# Editing a minibinder against a Sel1 repeat protein

The target is a Sel1 repeat family protein from a Rhodospirillaceae bacterium, and the chain used here may be one domain of it. The binding site spans several helices and adjoining loops. The binder is a minibinder of 90 residues.

Target sequence: MRLYNQLRFTLIAGLIFTNPAQADYADGARAYDGGDYATAFTEWHRLAKEGDPAAQVSIASLYRGGIGRRVDLVQAAYWYSRAAEQGDAVAQMNLGEMYQHGWGVKRDNIEAFVWYDRAARRGKDWAAGQRDRLAKMMTGTALAAARKRLRKNP

Starting binder: MSEELEEDERGGASLSKESMRKFRRALRKLEAKRAELEEELEEAEDEEREEIEEEIEKVQKLLRKLFKLYLRVKRKGKGAPTFEEFINAV

Structure prediction before any mutation:
């Protein structure tokens, strides 16, 4: 453990040098894997407020699943939106799904298409499939609006 | 033509639309129930609070199960009969 940390976190006067945001995220993940969801939430919530997109996705997942707290889809959509705006493809895929079904947000196929397409462009094949299915059910006007938004802000 | 191939062509997409409608209805029903119980809790006397909190926890367990089963089907392709049975019972 100490040798592992020294190799990973180059030293200052023999001390472990770490990227605080990276280390703090891992603490939340370890707590989560151990079933300590209260600690996982505390660690990730602090990082999410600081703008860490991975922590924002993790917090959103806790809210959506009711893990260590009540199911709260409004909070889940909020945190997925924060991460999605930063380009996190997992968040974009999940936010698209939330708009498609009205989970914590008003149901909106244009928003769903837009977020699925952004996630698809970042390699989320499942999102590409959902985008294509959604396009078949959208009006030509709605689809055109969605595509116009993607041309202006990909 | 195998039964698996024929079912995939005819059943999967069609059942998905109806199942998603039932899922959305179940979600709305559970959220409405939770909101009602939370209002009751705000007005409750001390003697009533524990019982109301127990009912809220039952609804929370159903909400967690609803999403667990949904995601298992949508992302892993497993448990469709269990998911269908659950959303019909809610």
């Amino acid at each position: 453990m100490r040798l592992y940390n020294q190799l990973r976190f180059t030293l200052i006067a023999g001390l472990i040098f770490t990227n605080p945001a990276q280390a703090d995220y891992a603490d939340g993940a370890r707590a989560y894997d151990g079933g300590d969801y209260a600690t996982a939430f505390t660690e990730w919530h602090r990082l999410a407020k600081e703008g860490d997109p991975a922590a924002q996705v993790s917090i959103a997942s806790l809210y959506r699943g009711g893990i260590g707290r009540r199911v709260d889809l409004v909070q889940a959509a909020y945190w997925y939106s924060r991460a999605a705006e930063q380009g996190d493809a997992v968040a974009q895929m999940n936010l698209g799904e939330m708009y498609q079904h009205g989970w914590g947000v008003k149901r909106d196929n244009i928003e769903a298409f837009v977020w699925y397409d952004r996630a698809a462009r970042r390699g989320k094949d499942w999102a590409a499939g959902q985008r294509d299915r959604l396009a078949k059910m959208m009006t030509g006007t709605a689809l055109a609006a969605a595509r116009k938004r993607l041309r202006k802000n990909p | 033509m195998s039964e698996e191939l024929e079912e995939d062509e005819r059943g999967g997409a069609s059942l998905s639309k109806e199942s998603m409608r039932k899922f959305r209805r179940a979600l709305r029903k559970l959220e409405a129930k939770r909101a009602e119980l939370e209002e009751e809790l705000e007005e409750a006397e001390d003697e009533e609070r524990e019982e109301i909190e127990e009912e809220i926890e039952k609804v929370q367990k159903l909400l967690r199960k609803l999403f667990k089963l949904y995601l298992r089907v949508k992302r892993k392709g497993k448990g469709a009969p269990t998911f269908e049975e659950f959303i019909n019972a809610v």

All structures here are generated by a model, and all binding effects are predicted from them, not measured.

The starting binder meets the target through its first two helices. Its Phe23, Leu27, Phe67 and Tyr70 gather around the target's Trp103. To one side lie the target's Arg70, Val71 and Leu73, and elsewhere the binder reaches its Glu97, His101 and Trp126. Each candidate is made from the best design so far and compared with it.

## 1. Position 67

With methionine in place of Phe67, computed binding goes down. In the starting design, this ring on the binder's second helix packs against the target's Arg64, Leu73 and Trp103. The candidate has no reliable pose, so its contacts are unknown. Methionine is hydrophobic but flexible, and probably fills this space less well than a flat, rigid ring.

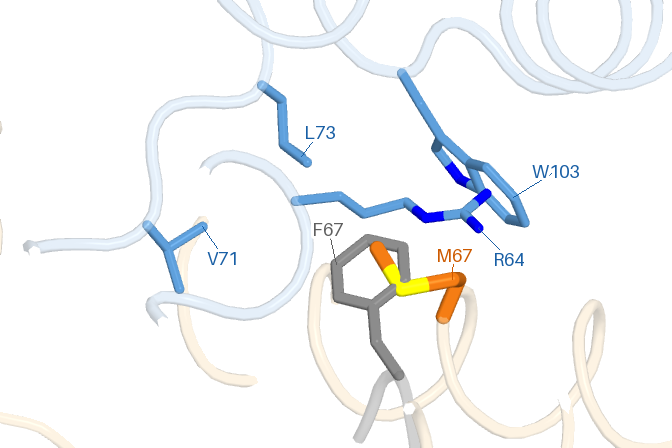
Methionine in place of Phe67 beside the target's Arg64, Leu73 and Trp103, with the old side chain in gray, the new one in orange and target residues in blue. Dashes in these pictures mark polar contacts in a single prediction; only those that persist from model to model count as bonds in the text.

## 2. Position 38

Arginine in place of Glu38 lowers computed binding. The glutamate, on the first helix, forms a salt bridge with the target's Arg70. The model cannot place the edited binder with confidence, but reversing the charge plausibly turns an attraction into a repulsion.

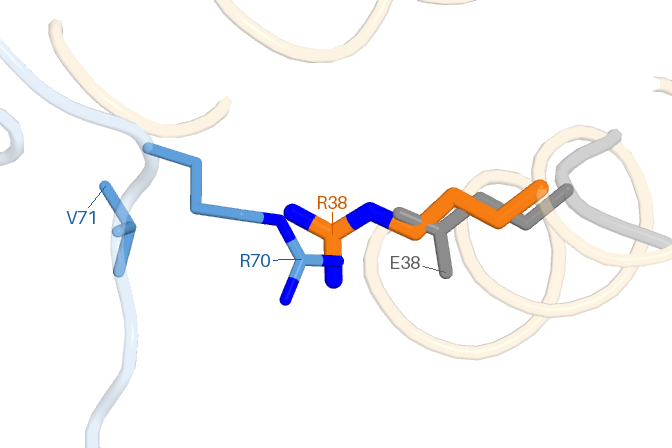
Arginine in place of Glu38, with the target's Arg70 and Val71.

## 3. Positions 34 and 75

This candidate has tryptophan in place of Arg34 and tyrosine in place of Arg75, and computed binding goes down. The binder's Arg34 packs against the target's Arg70 and hydrogen-bonds to the backbone of Val71, while its Arg75 hydrogen-bonds to the target's Asn94. Each sits near a target arginine, so removing the charges might seem helpful. No dependable pose emerges, however, and the loss cannot be assigned to either edit.

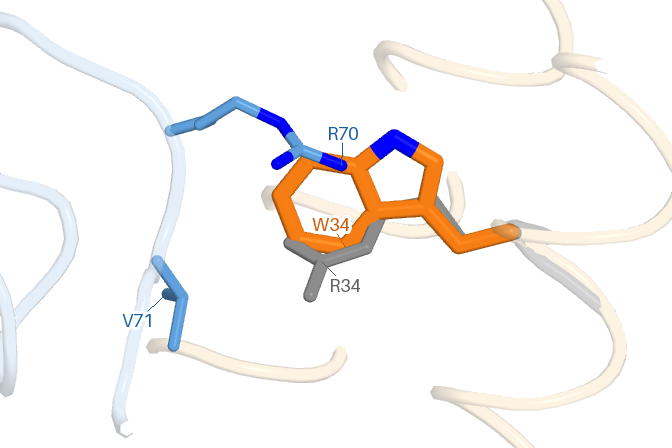
Tryptophan in place of Arg34, with the target's Arg70 and Val71.

## 4. Position 24

Computed binding falls with tyrosine in place of Arg24. The arginine, on the first helix, lies against the target's His101. The candidate's pose is uncertain, and a stiff ring may fit here less easily than a long, flexible side chain.

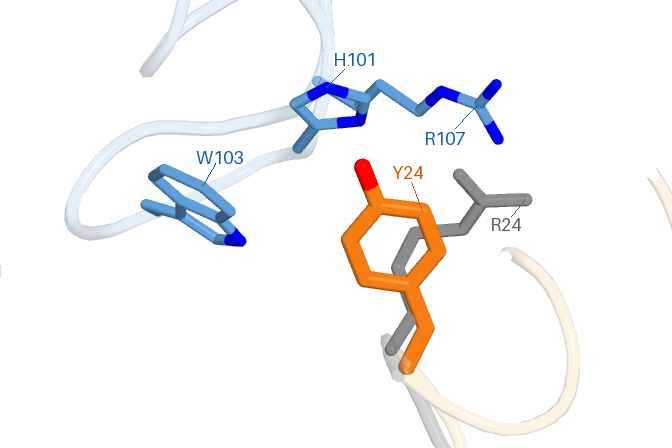
Tyrosine in place of Arg24, with the target's His101, Trp103 and Arg107.

## 5. Position 60

Aspartate in place of Gln60 leaves computed binding about level. The glutamine, on the second helix, packs against the target's Arg70, which the shorter aspartate only grazes despite its complementary charge.

The pose shifts, and the binder's Arg34 loses its hydrogen bond to the target's Val71. The binder's Ser14 gains hydrogen bonds to the target's Gln130 and Arg133, and its Lys74 pairs with the target's Glu97. Gains and losses appear to cancel, and the edit is not kept.

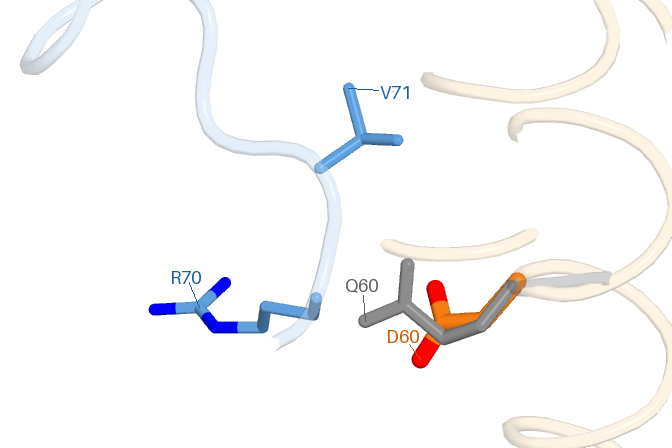
Aspartate in place of Gln60, with the target's Arg70 and Val71.

## 6. Positions 24 and 75

With tryptophan in place of Arg24 and tyrosine in place of Arg75, computed binding goes down. The original side chains contact the target's His101 and Asn94, respectively, and the model offers no trustworthy arrangement for their replacements. The result is consistent with rings fitting poorly at position 24, though the second edit could also be responsible.

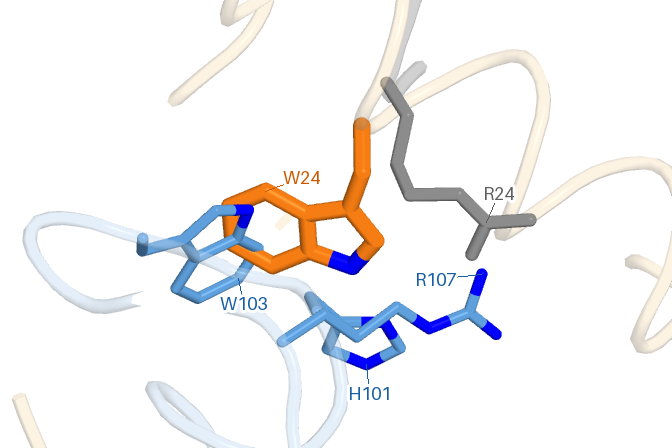
Tryptophan in place of Arg24, with the target's His101, Trp103 and Arg107.

## 7. Position 34

Lysine in place of Arg34 sends computed binding down. The candidate cannot be placed reliably. Lysine keeps the positive charge near the target's Arg70 but lacks arginine's broad guanidinium group, so it may retain the repulsion while losing the packing and the hydrogen bond to the target's Val71.

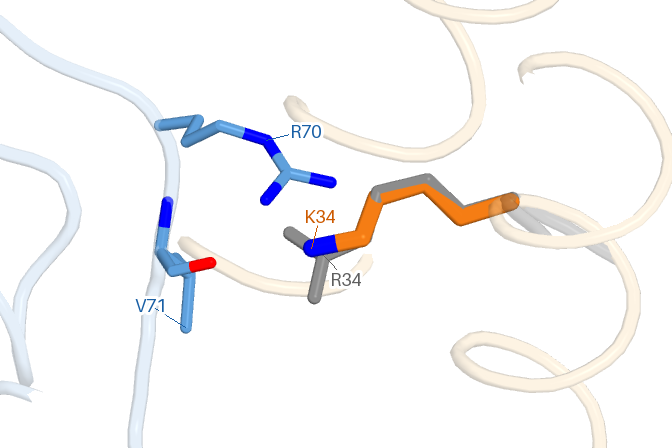
Lysine in place of Arg34, with the target's Arg70 and Val71.

## 8. Position 10

With tyrosine in place of Arg10, computed binding goes up. The arginine sits in a binder loop and has no lasting contact with the target. The tyrosine packs against the target's Met93 and Trp126 and hydrogen-bonds to Asn94, while the binder's Lys74 gains a salt bridge with the target's Glu97.

A ring bearing a hydroxyl seems well suited to this mix of nonpolar and polar groups. The candidate becomes the best design so far.

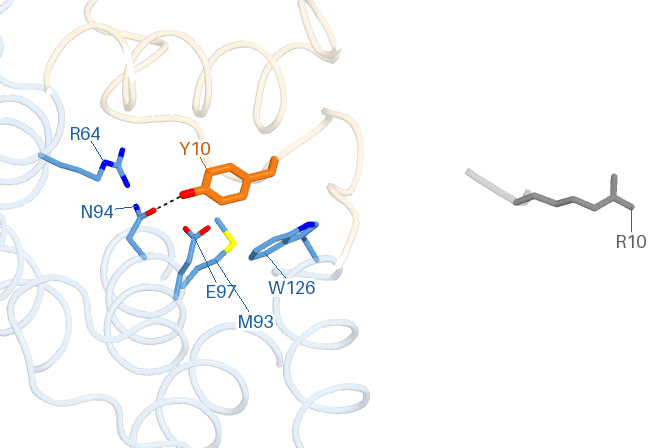
Tyrosine in place of Arg10, with the target's Met93, Asn94 and Trp126.

## 9. Positions 34 and 74

Tryptophan in place of Arg34, combined with asparagine in place of Lys74, brings computed binding down sharply. No credible pose results. Besides altering the contact with the target's Arg70 and Val71, the pair removes a second-helix lysine that packs against the target's Trp126 and forms a salt bridge with Glu97. Short, neutral asparagine cannot make that bridge, although the effects of the two edits are not separated.

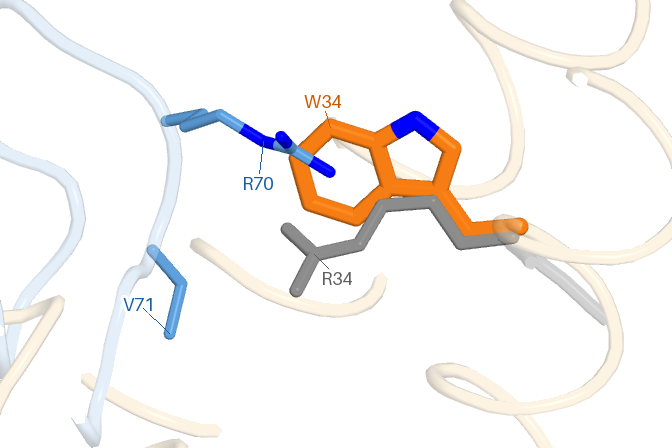
Tryptophan in place of Arg34, with the target's Arg70 and Val71.

## 10. Positions 13 and 34

Given valine in place of Ala13 and glutamine in place of Arg34, computed binding goes up by a large margin. Val13, on the binder's second strand, makes a backbone hydrogen bond to the target's Trp126, where alanine had no consistent contact. Gln34 gives up the arginine's contacts but also removes a positive charge beside the target's Arg70.

The pose shifts. The target's Arg70 now pairs with the binder's Glu53 instead of Glu38, and the binder's Tyr10 leaves the target's Trp126 and gains packing on Ala128. The binder's Glu9 comes near the target's like-charged Asp132.

Valine may steady the strand, and glutamine may relieve repulsion, but neither is tested alone. Both edits are carried forward in the new best design so far.

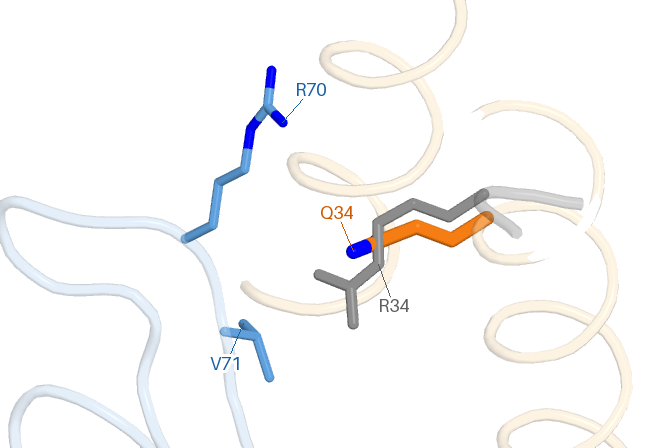
Glutamine in place of Arg34, with the target's Arg70 and Val71.

## 11. Position 32

Computed binding is essentially unchanged with lysine in place of Ala32. Neither side chain at this first-helix position makes regular contact with the target, which probably explains the indifference. The edit is not kept.

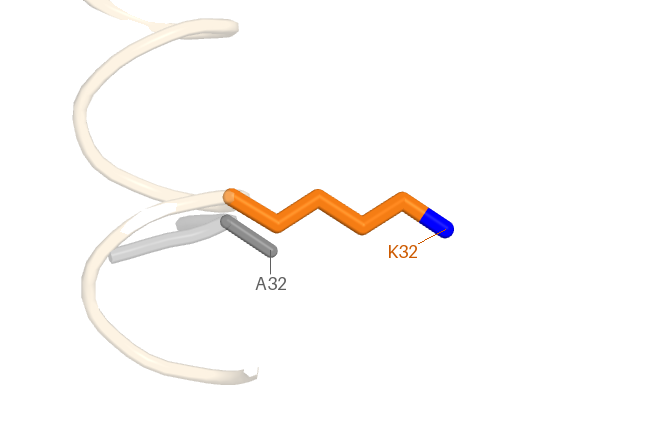
Lysine in place of Ala32, with no target residue close enough to be drawn.

## 12. Position 74

Tryptophan in place of Lys74 drives computed binding far down. The lysine forms a salt bridge with the target's Glu97 and lies against Trp126, despite being near the target's Arg64. The candidate has no well-defined pose. Like asparagine in candidate 9, tryptophan lacks a positive charge, suggesting that this position needs a long, basic side chain.

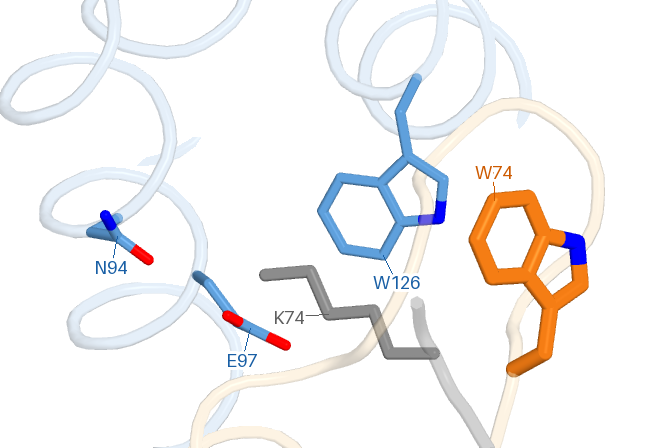
Tryptophan in place of Lys74, with the target's Asn94, Glu97 and Trp126.

## 13. Position 8

With histidine in place of Asp8, computed binding goes down. The aspartate, on the binder's first strand, packs against the target's Gly129, whereas histidine only brushes its Met93 and Lys124. The pose shifts, and the binder's Tyr10 loses its packing on the target's Ala128 and Gly129. That loss seems to outweigh any relief from separating the binder's Glu9 and the target's Asp132.

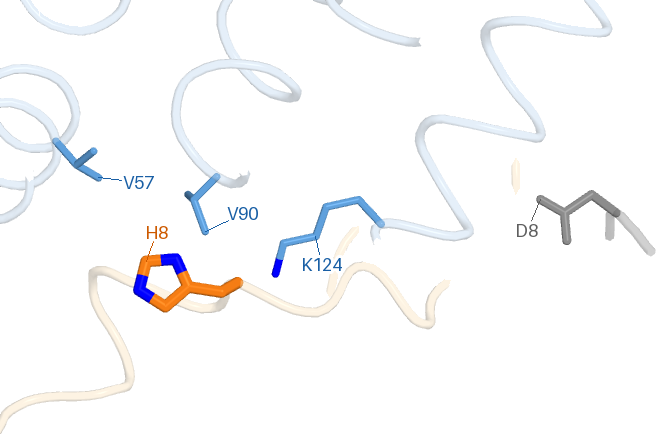
Histidine in place of Asp8, with the target's Val57, Val90 and Lys124.

## 14. Position 53

Methionine in place of Glu53 takes computed binding down. The glutamate, on the second helix, forms a salt bridge with the target's Arg70, while neutral methionine finds no stable partner. The binder's Glu38 resumes its bridge to that arginine, but apparently does not make up the difference.

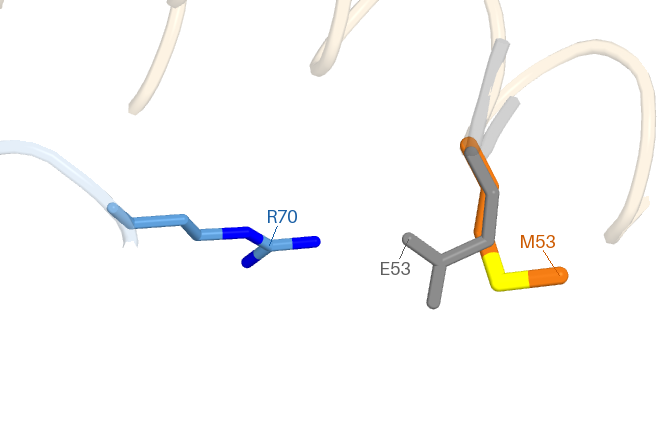
Methionine in place of Glu53, with the target's Arg70.

## 15. Positions 23 and 67

Computed binding drops steeply with tyrosine in place of Phe23 and lysine in place of Phe67. Both original rings pack against the target's Trp103, and Phe67 also meets its Leu73 and Arg64. The model settles on no convincing pose. Adding a hydroxyl and a positive charge to this largely nonpolar cluster is probably costly, though the share of each edit is unknown.

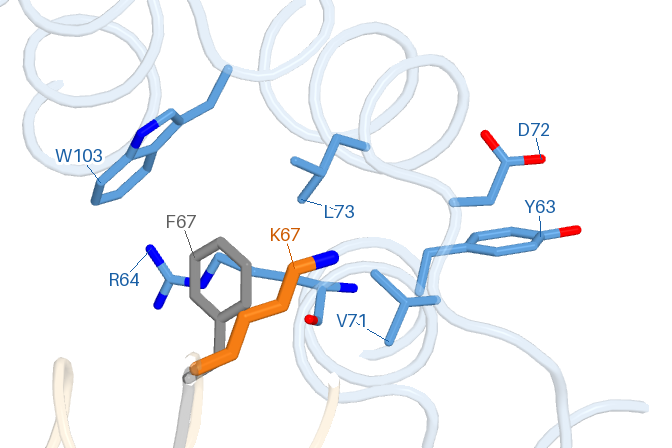
Lysine in place of Phe67, with the target's Arg64, Leu73 and Trp103.

## 16. Position 83

With leucine in place of Phe83, computed binding goes up. Neither residue, on the binder's third helix, keeps contact with the target, so the contacts do not explain the gain. An effect on the binder's own packing is possible. The candidate becomes the best design so far.

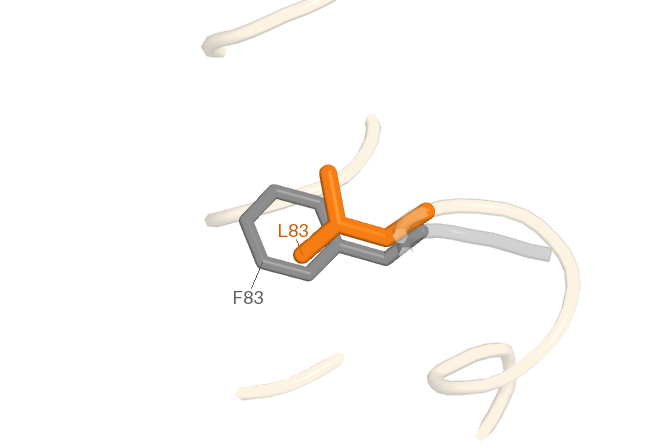
Leucine in place of Phe83, with no target residue close enough to be drawn.

## 17. Position 31

Phenylalanine in place of Glu31 lowers computed binding. The glutamate, on the first helix, scarcely reaches the target's Leu73, whereas the ring packs against both Val71 and Leu73.

The pose shifts, however. The binder's Glu6 loses its salt bridge with the target's Arg133, and its Tyr10 moves from the target's Asp125 to Met93 and Trp126. Better local packing thus appears to cost more elsewhere than it gains.

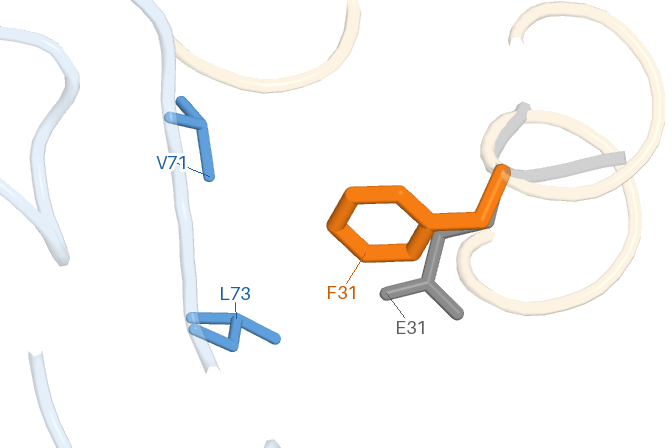
Phenylalanine in place of Glu31, with the target's Val71 and Leu73.

## 18. Position 70

With phenylalanine in place of Tyr70, computed binding goes down substantially. The tyrosine, on the second helix, packs against the target's Glu97 and Trp103 and hydrogen-bonds to Glu97. The candidate's pose is unresolved, but the edit removes only the hydroxyl, which points to that hydrogen bond as important.

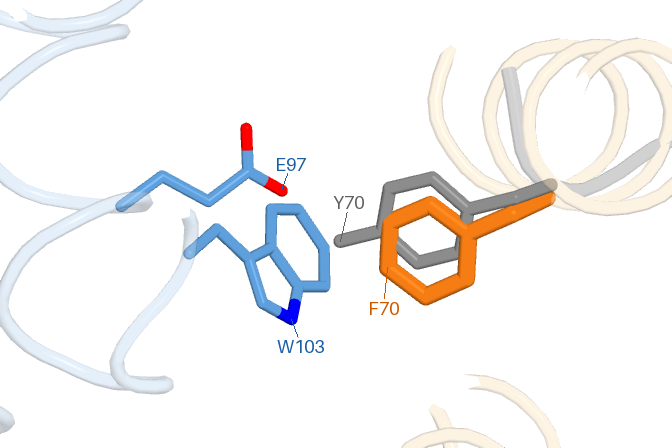
Phenylalanine in place of Tyr70, with the target's Glu97 and Trp103.

## The final design

Candidate 16 is the best overall. It carries tyrosine in place of Arg10, valine in place of Ala13, glutamine in place of Arg34 and leucine in place of Phe83. Its computed binding is far above that of the starting design, and its interface is predicted with confidence.

Final binder: MSEELEEDEYGGVSLSKESMRKFRRALRKLEAKQAELEEELEEAEDEEREEIEEEIEKVQKLLRKLFKLYLRVKRKGKGAPTLEEFINAV

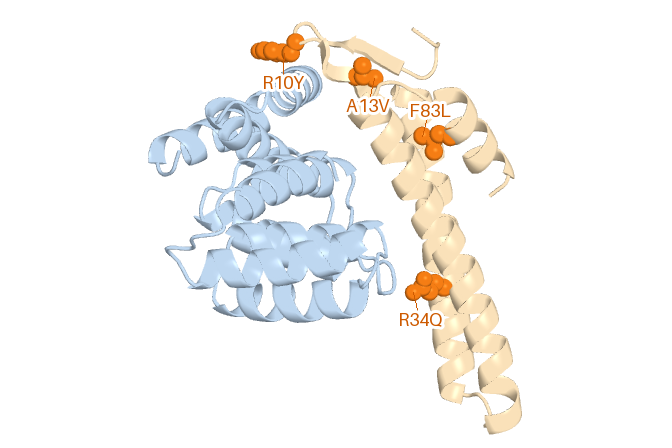
The whole final complex, with the target in pale blue, the binder in pale orange and the side chains that differ from the start as orange spheres.

## What this target wants from a binder

The predictions favor a nonpolar core on the target's Trp103 and Leu73, supplied by the binder's Phe23, Leu27 and Phe67, with an aromatic ring at 67. Beside it, the target's Glu97 appears to need the hydroxyl of the binder's Tyr70 and the long, positive side chain of its Lys74. For the target's Arg70, they favor an acidic partner at binder position 53.

They also favor extending the interface through the binder's strands and loop. In the final model, the binder's Tyr10 lies against the target's Asp125, Ala128 and Gly129 and hydrogen-bonds to Asp132. Its Val13 backbone bonds to the target's Trp126, and its Glu6 and Ser14 engage the target's Arg133. Valine at 13 and glutamine at 34 are supported only as a pair.

The predictions disfavor arginine at binder position 38 and lysine at 34, both near the target's Arg70, as well as a large ring at 24. They also count against rings at 8 and 31, which shift the pose and disturb contacts elsewhere.